The target is a bacterial DUF5615 domain-containing protein.

Target sequence: MKFKLDENLGLAVARVLREAGHDVSTVYDQKLNGATDETIYDVCRREQRCLVTLDLDFGNVLRFPPEPTAGIVILRPPGKTLASTLAALARQMMAGLKQENVSGRLWIIEFGRIRIHQAAEPGD

Starting minibinder sequence: QNLTYDAEDGEYYINLNHRSPKERKVLLALVKSIIVIRVKALVKKGLSKEEIFEKAYEVAYEGIFTAKEILELQKFADEVIEKELKKQ

Structure prediction before any mutation:
């Protein structure tokens, strides 16, 4: 699967995903560090890469609609953010991907569960 | 197959935690005991509070517990570290 990692995640998440055989691009690798959230969203949408981030701003579905994307994933470490904690959340995301499709959706990864944001049905 | 609906927030969840609350309570107590042992050893090495936390809390168990339980473990580790440092 194709992912784009926000600069806030560090290399631990990239390594876990690449070792599992995923195609991982980082904001840093594409020299997008310091780019606006809108620019990062647009790049992910155009490249059809699932965005993985710590930034809760990407949970604003009016600013960053998930439907035209390959998915938006927010990792929610409780309390202190450690590299091992981020790696564990990435492993939980991969476990979720064995069961459900992230494409066009917003996922929030918590320990023990994944929250899938349910968009209101259009035209109802 | 593990998708559940929560009426309070109107969202769906994938439940990845297959251990019962009772099992997690037992595991939580065990992990706390390990943290105490590690903190006591690490405090003697003159490490910073942050270094002691990182080394004592370095447990591959985070995927077992809920977010609330993880916060409880982190708070417990901080409290144990502070208590043991005051004994120095």
């Amino acid at each position: 699967m194709k992912f784009k990692l926000d600069e806030n995640l560090g290399l631990a998440v990239a390594r876990v995903l690449r070792e599992a055989g995923h195609d991982v691009s980082t904001v840093y690798d594409q020299k997008l560090n310091g780019a606006t959230d809108e620019t990062i969203y647009d790049v992910c949408r155009r490249e059809q890469r699932c965005l993985v981030t710590l930034d809760l701003d990407f949970g604003n579905v009016l600013r960053f609609p998930p439907e035209p994307t390959a998915g938006i994933v927010i990792l929610r470490p409780p309390g202190k953010t450690l590299a091992s904690t981020l790696a564990a959340l990435a492993r939980q995301m991969m476990a979720g991907l064995k069961q459900e499709n992230v494409s066009g959706r917003l996922w929030i990864i918590e320990f023990g569960r994944i929250r899938i944001h349910q968009a209101a049905e259009p035209g109802d | 197959q593990n998708l559940t609906y929560d009426a309070e927030d109107g969202e769906y969840y994938i439940n990845l935690n297959h251990r019962s609350p009772k099992e997690r309570k037992v595991l939580l107590a065990l992990v706390k005991s390990i943290i105490v042992i590690r903190v006591k050893a690490l405090v003697k090495k003159g490490l910073s509070k942050e270094e002691i936390f990182e080394k004592a809390y370095e447990v591959a168990y985070e995927g077992i517990f809920t977010a609330k339980e993880i916060l409880e473990l982190q708070k417990f580790a901080d409290e144990v570290i502070e208590k043991e440092l005051k004994k120095q």

All structures and changes in binding here are computed, not measured.

Is complex formation favoured or disfavoured by swapping I to K at position 14, where the binder's second strand rests against target E100, W107, I114 and I116? Neither; predicted formation is about the same, and the starting design remains the incumbent, the best so far. K14 keeps the backbone hydrogen bond to target I114, hydrogen-bonds to Q99 and forms a salt bridge with E100. These polar gains may offset the lost hydrophobic packing.

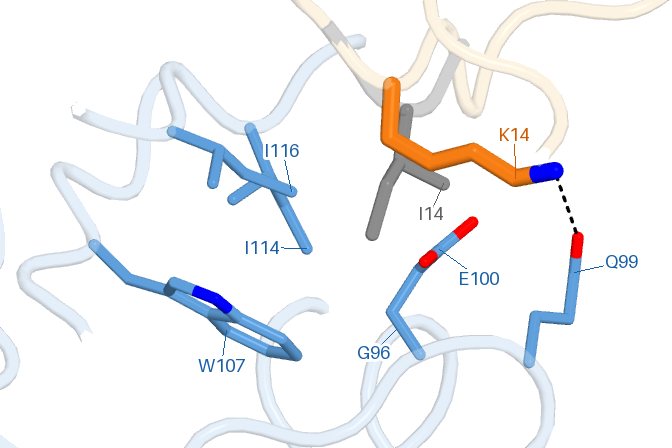
I to K at position 14, with the old side chain gray, the new one orange and target residues, including Q99, E100 and W107, blue. Here and below, any dashes link polar atoms that lie close in one sampled model; only those that persist from model to model count as bonds in the text.

Binder E62 hydrogen-bonds to target T85 and touches F111, while binder I70 lies against target P78 and F111. Will a variant with E to K at position 62 and I to L at position 70 bind worse? Yes, it is predicted to. No reliable pose emerges, so the charge reversal and the altered branching both remain suspects.

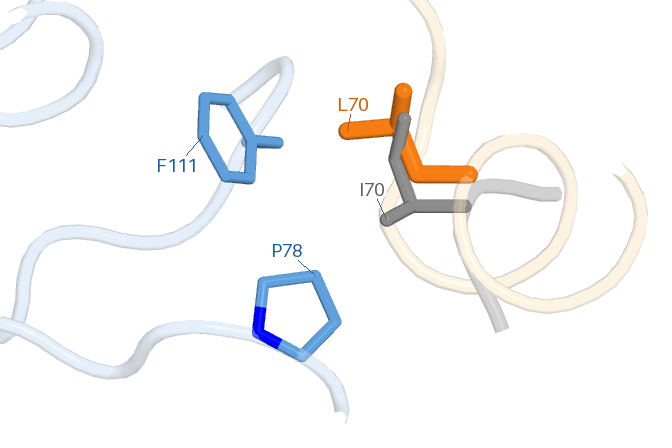
I to L at position 70, beside target P78 and F111.

Suppose only variants that improve binding are worth making. Does L to H at position 16 qualify, replacing a loop leucine that nestles against target Q92, A95, G112 and I114? It doesn't; predicted binding falls sharply. The complex cannot be modelled with confidence, but a polar ring may be a poor substitute for leucine's hydrophobic side chain.

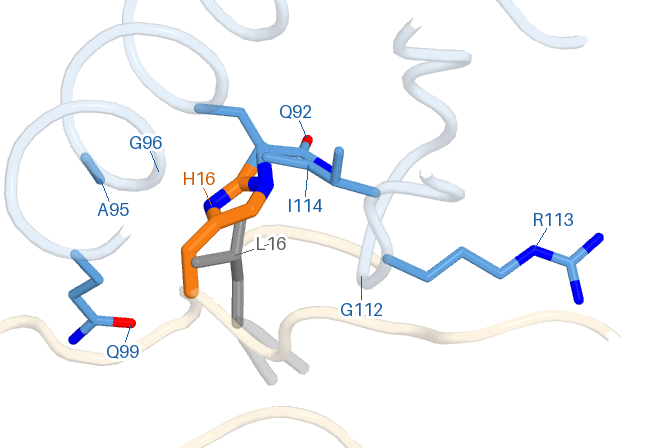
L to H at position 16, near target Q92, A95, G112 and I114.

Binder Y12 pairs its backbone with target I116 and leans on Q118, while binder I37 has no lasting target contact. Is the complex favoured or disfavoured by Y to M at position 12 with I to E at position 37? Favoured, in the prediction, and both swaps enter the incumbent. M12 keeps the tyrosine's contacts and E37 gains none, but neighbouring E11 now packs against target H117 and hydrogen-bonds to the backbones of H117 and Q118. A better-seated strand may be the reason, though neither swap can take sole credit.

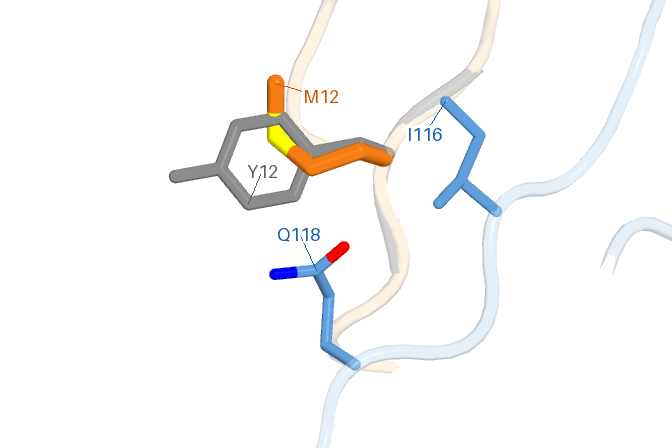
Y to M at position 12, with target I116 and Q118.

Is G to Y at position 63, a loop site with no steady hold on the target, going to make binding worse? No, predicted binding is far better, and this variant becomes the incumbent. Y63 makes no steady contact either, and hydrogen bonds to the backbones of target H117 and P78 disappear, so the contacts do not explain the gain. Replacing flexible glycine may stabilise the binder's own shape.

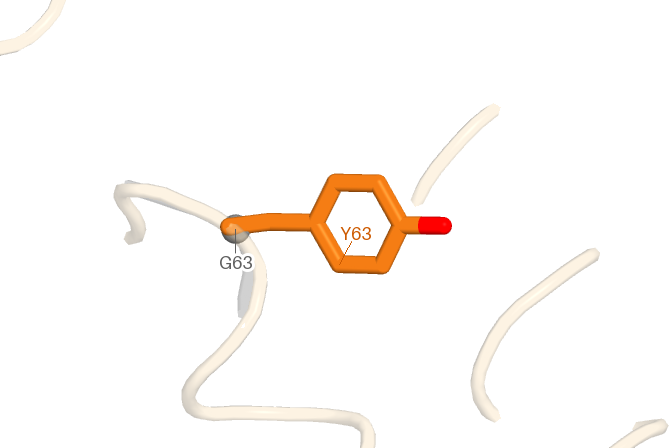
G to Y at position 63, with no target residue close enough to draw.

Does V to Q at position 31, off the interface in the first helix, qualify as an improvement? It doesn't; predicted binding drops steeply. Q31 also stays off the target, while binder F65 loses its backbone bond to target G112 amid other shifts. A polar amide may disturb the binder's internal packing.

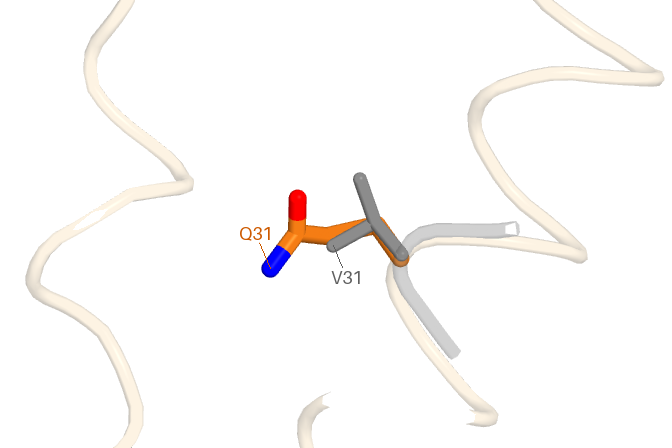
V to Q at position 31, with no target residue nearby.

Binder L16 touches target Q92, A95, G112, R113 and I114, and binder L71 touches target P78. Do L to E at position 16 and L to I at position 71 favour or disfavour the complex? They strongly disfavour it in the prediction, leaving no trustworthy pose. Burying a charge in place of L16 could be costly, but the swaps are not separated here.

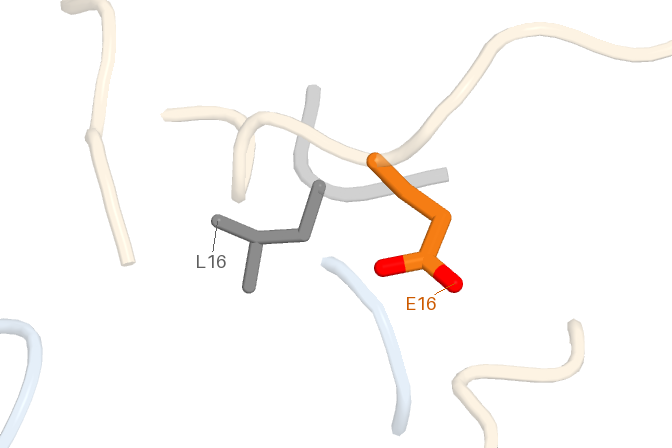
L to E at position 16, with the old binder overlaid on the new pose and no target residue in range.

Will R to F at position 19, replacing a loop arginine with no persistent target contact, weaken binding? Yes, modelled binding is far worse. F19 finds no steady partner on the target either, and the contacts offer no explanation.

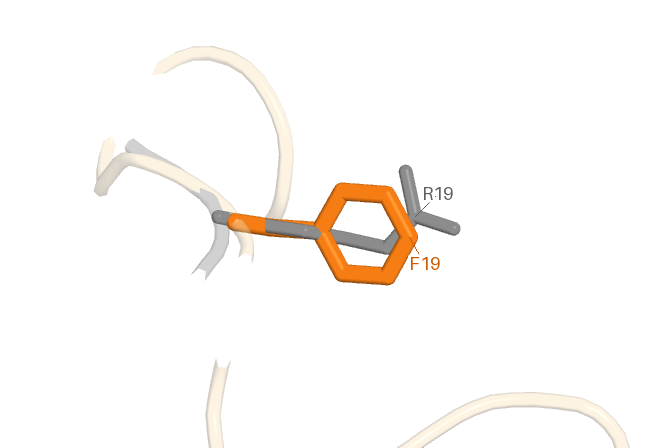
R to F at position 19, without any target residue in view.

Does M to E at position 12 make the cut, given that the methionine pairs with the backbone of target I116 and rests on Q118? It doesn't; predicted binding goes down. E12 retains the backbone bond but loses the packing against target Q118, which a charged, water-seeking side chain may hold less readily than methionine or tyrosine.

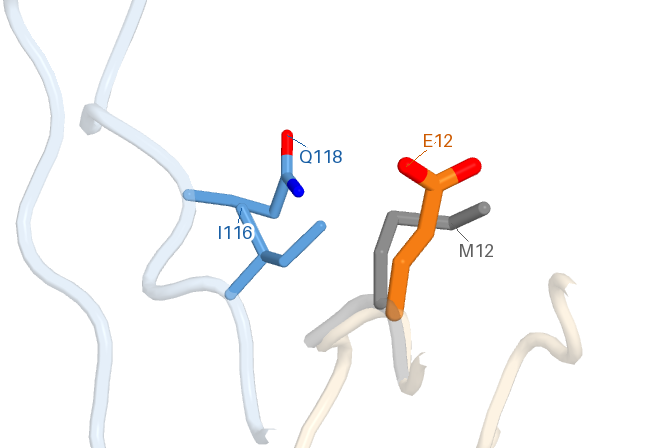
M to E at position 12, beside target I116 and Q118.

Is the complex favoured or disfavoured by combining M to E at position 12 with L to W at position 16? The methionine meets target I116 and Q118, and the leucine meets Q92, A95 and G112 through I114. The prediction is that it is heavily disfavoured. Here E12 holds on to target Q118 and adds a hydrogen bond to it, while W16 reaches target G96. However, binder N17 loses its backbone bond to target G112, and binder I14 leaves target W107. The bulky indole may unseat its neighbours, though E12 is also unfavourable alone.

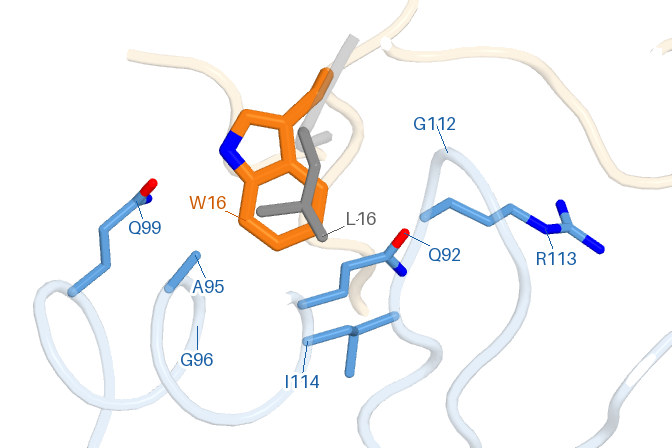
L to W at position 16, among target Q92, A95, G96, R113 and I114.

Will I in place of that same leucine, the swap L to I at position 16, bind worse against target Q92, A95 and G112 through I114? Yes, the computed result is worse. I16 still touches target Q92, G112 and R113, but loses A95, I114 and the backbone bond to G112. Isoleucine branches closer to the backbone, so shape seems to matter as well as hydrophobicity.

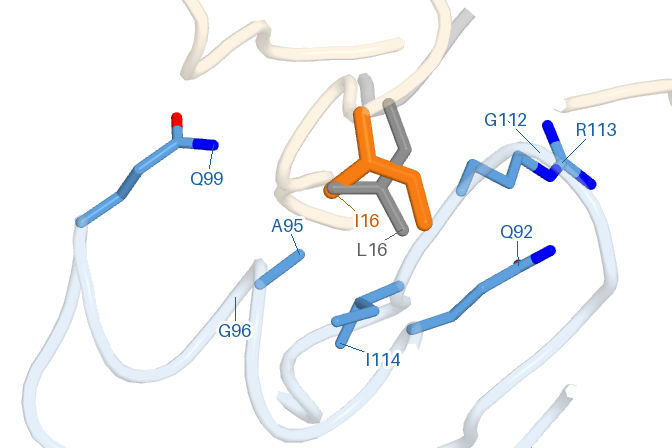
L to I at position 16, with target Q92, A95, G112, R113 and I114.

Does E to D at position 23, shortening a first-helix side chain with no steady target contact, earn a place? It does; predicted binding goes up, and the swap joins the incumbent. D23 remains off the interface, but binder E54 gains packing and a hydrogen bond to the backbone of target A83, and binder E11 regains its bond to the backbone of target H117. Binder F53 releases target K80 and L82, and binder L16 releases A95. The benefit may come indirectly, from a shift in seating.

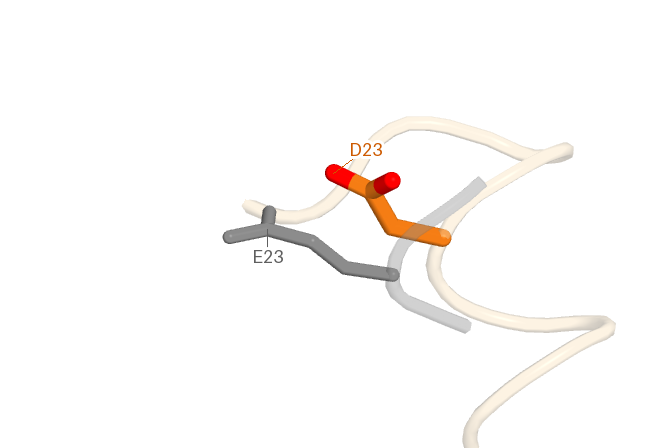
E to D at position 23, with no target residue within drawing distance.

Is complex formation favoured or disfavoured by I to D at position 34, another first-helix site lacking a regular target partner? Strongly disfavoured, by prediction. D34 gains no partner, and binder E54 loses its bonds to the backbones of target A83 and S84 as binder F53 returns to K80 and L82. A charge may disrupt hydrophobic packing within the binder.

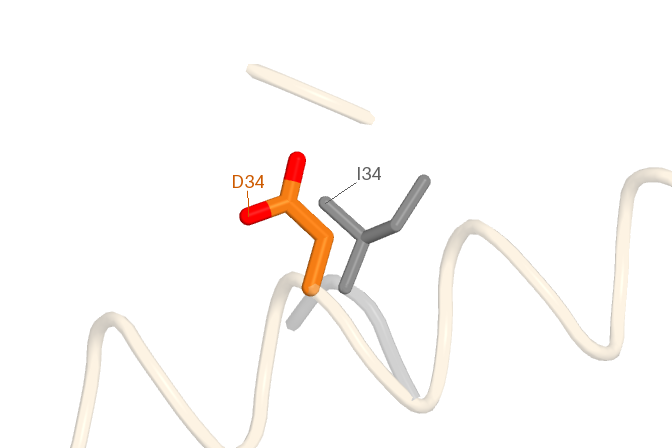
I to D at position 34, with no target residue alongside.

Is a variant with H to K at position 18, a loop site that does not steadily touch the target, going to bind worse? Yes, it is expected to. K18 makes no steady contact, and binder E54 again lets go of target A83 and the S84 backbone. Any link is presumably indirect, perhaps through the loop's shape.

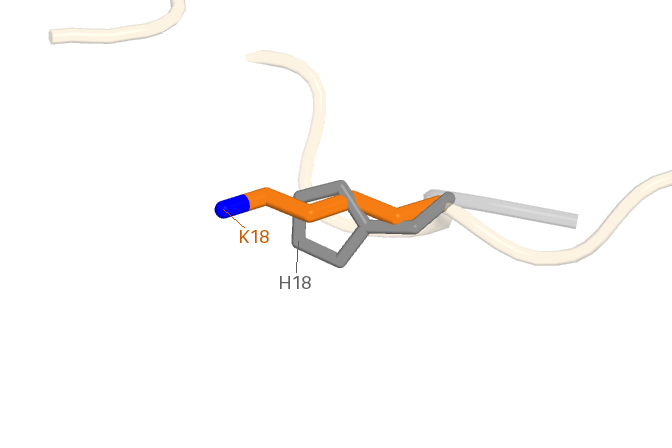
H to K at position 18, with no target residue in range.

Does V to Q at position 31 qualify now that the incumbent carries D23, with the valine still off the interface? It doesn't; predicted binding again plunges. Q31 has no lasting target contact, while binder N2 loses its bond to target Q99 and binder E11 its bonds to the backbones of target H117 and Q118. The repeat supports a structural role for the valine.

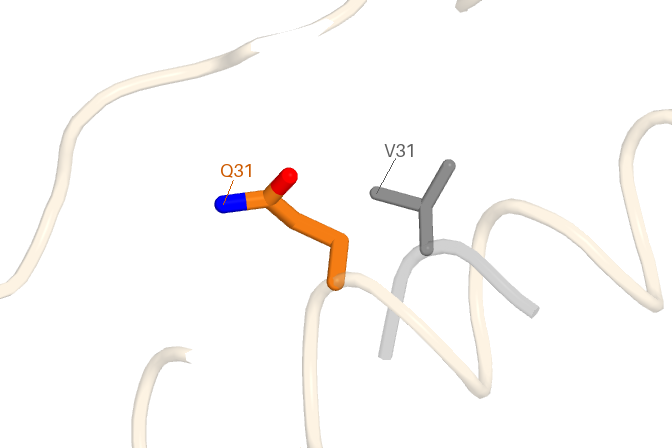
V to Q at position 31, with no target residue close by.

Does A to Y at position 60, where a small second-helix residue makes no consistent target contact, favour or disfavour the complex? It greatly disfavours it, as modelled. Y60 adds no contact of its own, and binder E54 comes away from target L82 and A83. The ring probably needs more room than the fold allows.

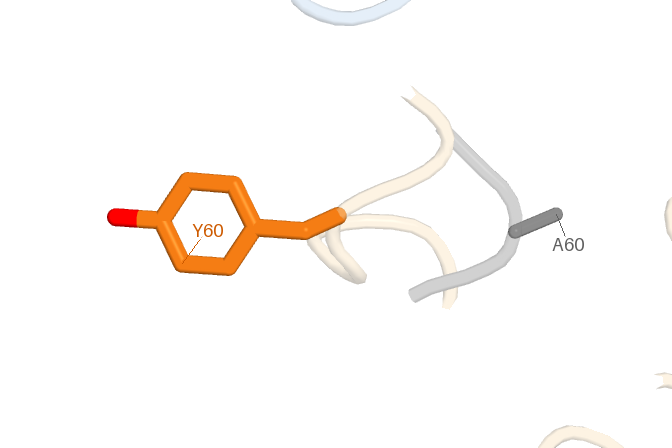
A to Y at position 60, with the old binder laid onto the new pose and no target residue nearby.

Will M to E at position 12 make the present incumbent, whose methionine still meets target I116 and Q118, bind worse? Yes, far worse in the prediction. E12 keeps only the backbone bond to target I116. Binder E11 gains a salt bridge with target R115 but loses its bonds to the H117 and Q118 backbones, suggesting that this end of the strand loosens.

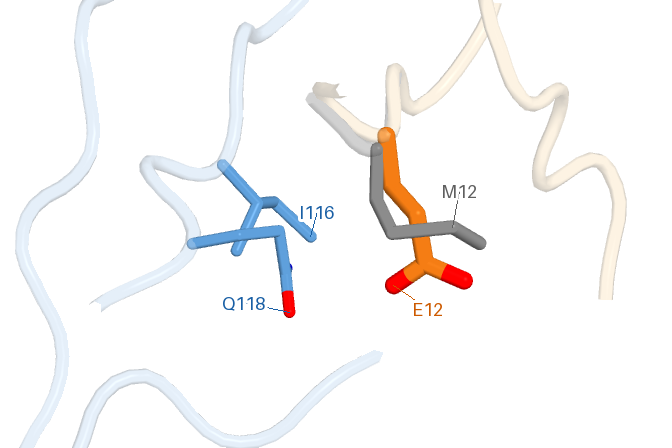
M to E at position 12, next to target I116 and Q118.

Is L to Y at position 42, a first-helix site with no steady grip on the target, worth keeping? It isn't; predicted binding declines. Y42 likewise stays off the target, and binder E54 stops packing against target A83, a small change that leaves the cause unclear.

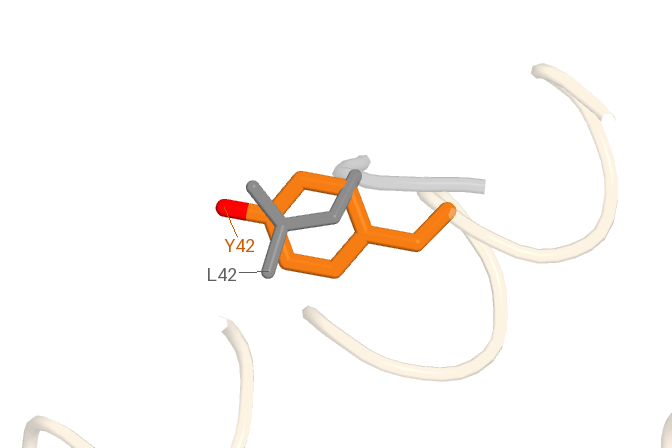
L to Y at position 42, with no target residue near enough to show.

Is the complex favoured or disfavoured by V to G at position 59 with A to Y at position 60, where neither original residue steadily contacts the target? Strongly disfavoured, the prediction says. Neither replacement engages the target, and packing is lost between binder L16 and target R113, and binder Y57 and target K80, among other shifts. Glycine may loosen the helix, but Y60 alone already brings a large predicted loss.

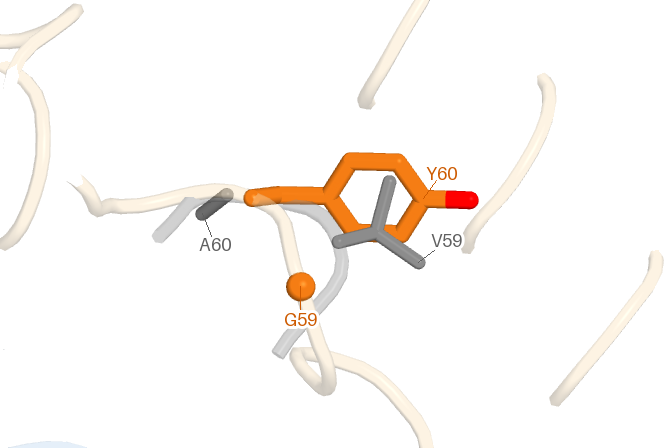
V to G at position 59 and A to Y at position 60, with no target residue in view.

The best design overall carries Y to M at position 12, E to D at position 23, I to E at position 37 and G to Y at position 63. It is predicted to bind far better than the start, with a confidently modelled interface.

Final sequence: QNLTYDAEDGEMYINLNHRSPKDRKVLLALVKSIIVERVKALVKKGLSKEEIFEKAYEVAYEYIFTAKEILELQKFADEVIEKELKKQ

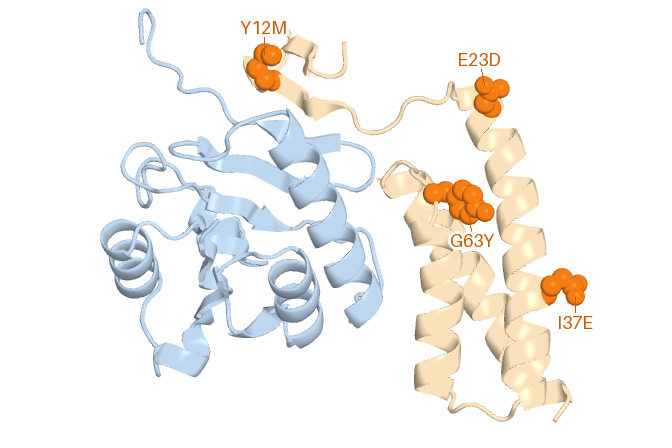
The final complex, with the target pale blue, the binder pale orange and side chains that differ from the start as orange spheres.

The predictions favour a binder whose backbone, at positions 12, 14, 16 and 17, pairs with target I116, I114 and G112. Position 16 does best with leucine, ahead of histidine, isoleucine and the paired swaps containing glutamate or tryptophan. Position 12 suits an uncharged side chain, such as methionine, lying against target Q118. Position 14 accepts either isoleucine against target W107 or lysine paired with target E100.

The favoured design also uses its helices. Binder E54 hydrogen-bonds to target A83 and S84, aromatic Y57 and Y61 of the binder cover target K80, L82, T85 and F111, and its aliphatic I70 and L71 rest on target P78.

Away from the interface, the predictions favour binder Y63 and D23, with E37 tested only alongside M12. They also favour keeping H18, R19 and L42, and avoiding polar replacements for V31 and I34 or a bulky one for A60. Residues with no steady target contact can change predicted binding greatly, probably by shaping the fold that presents the rest.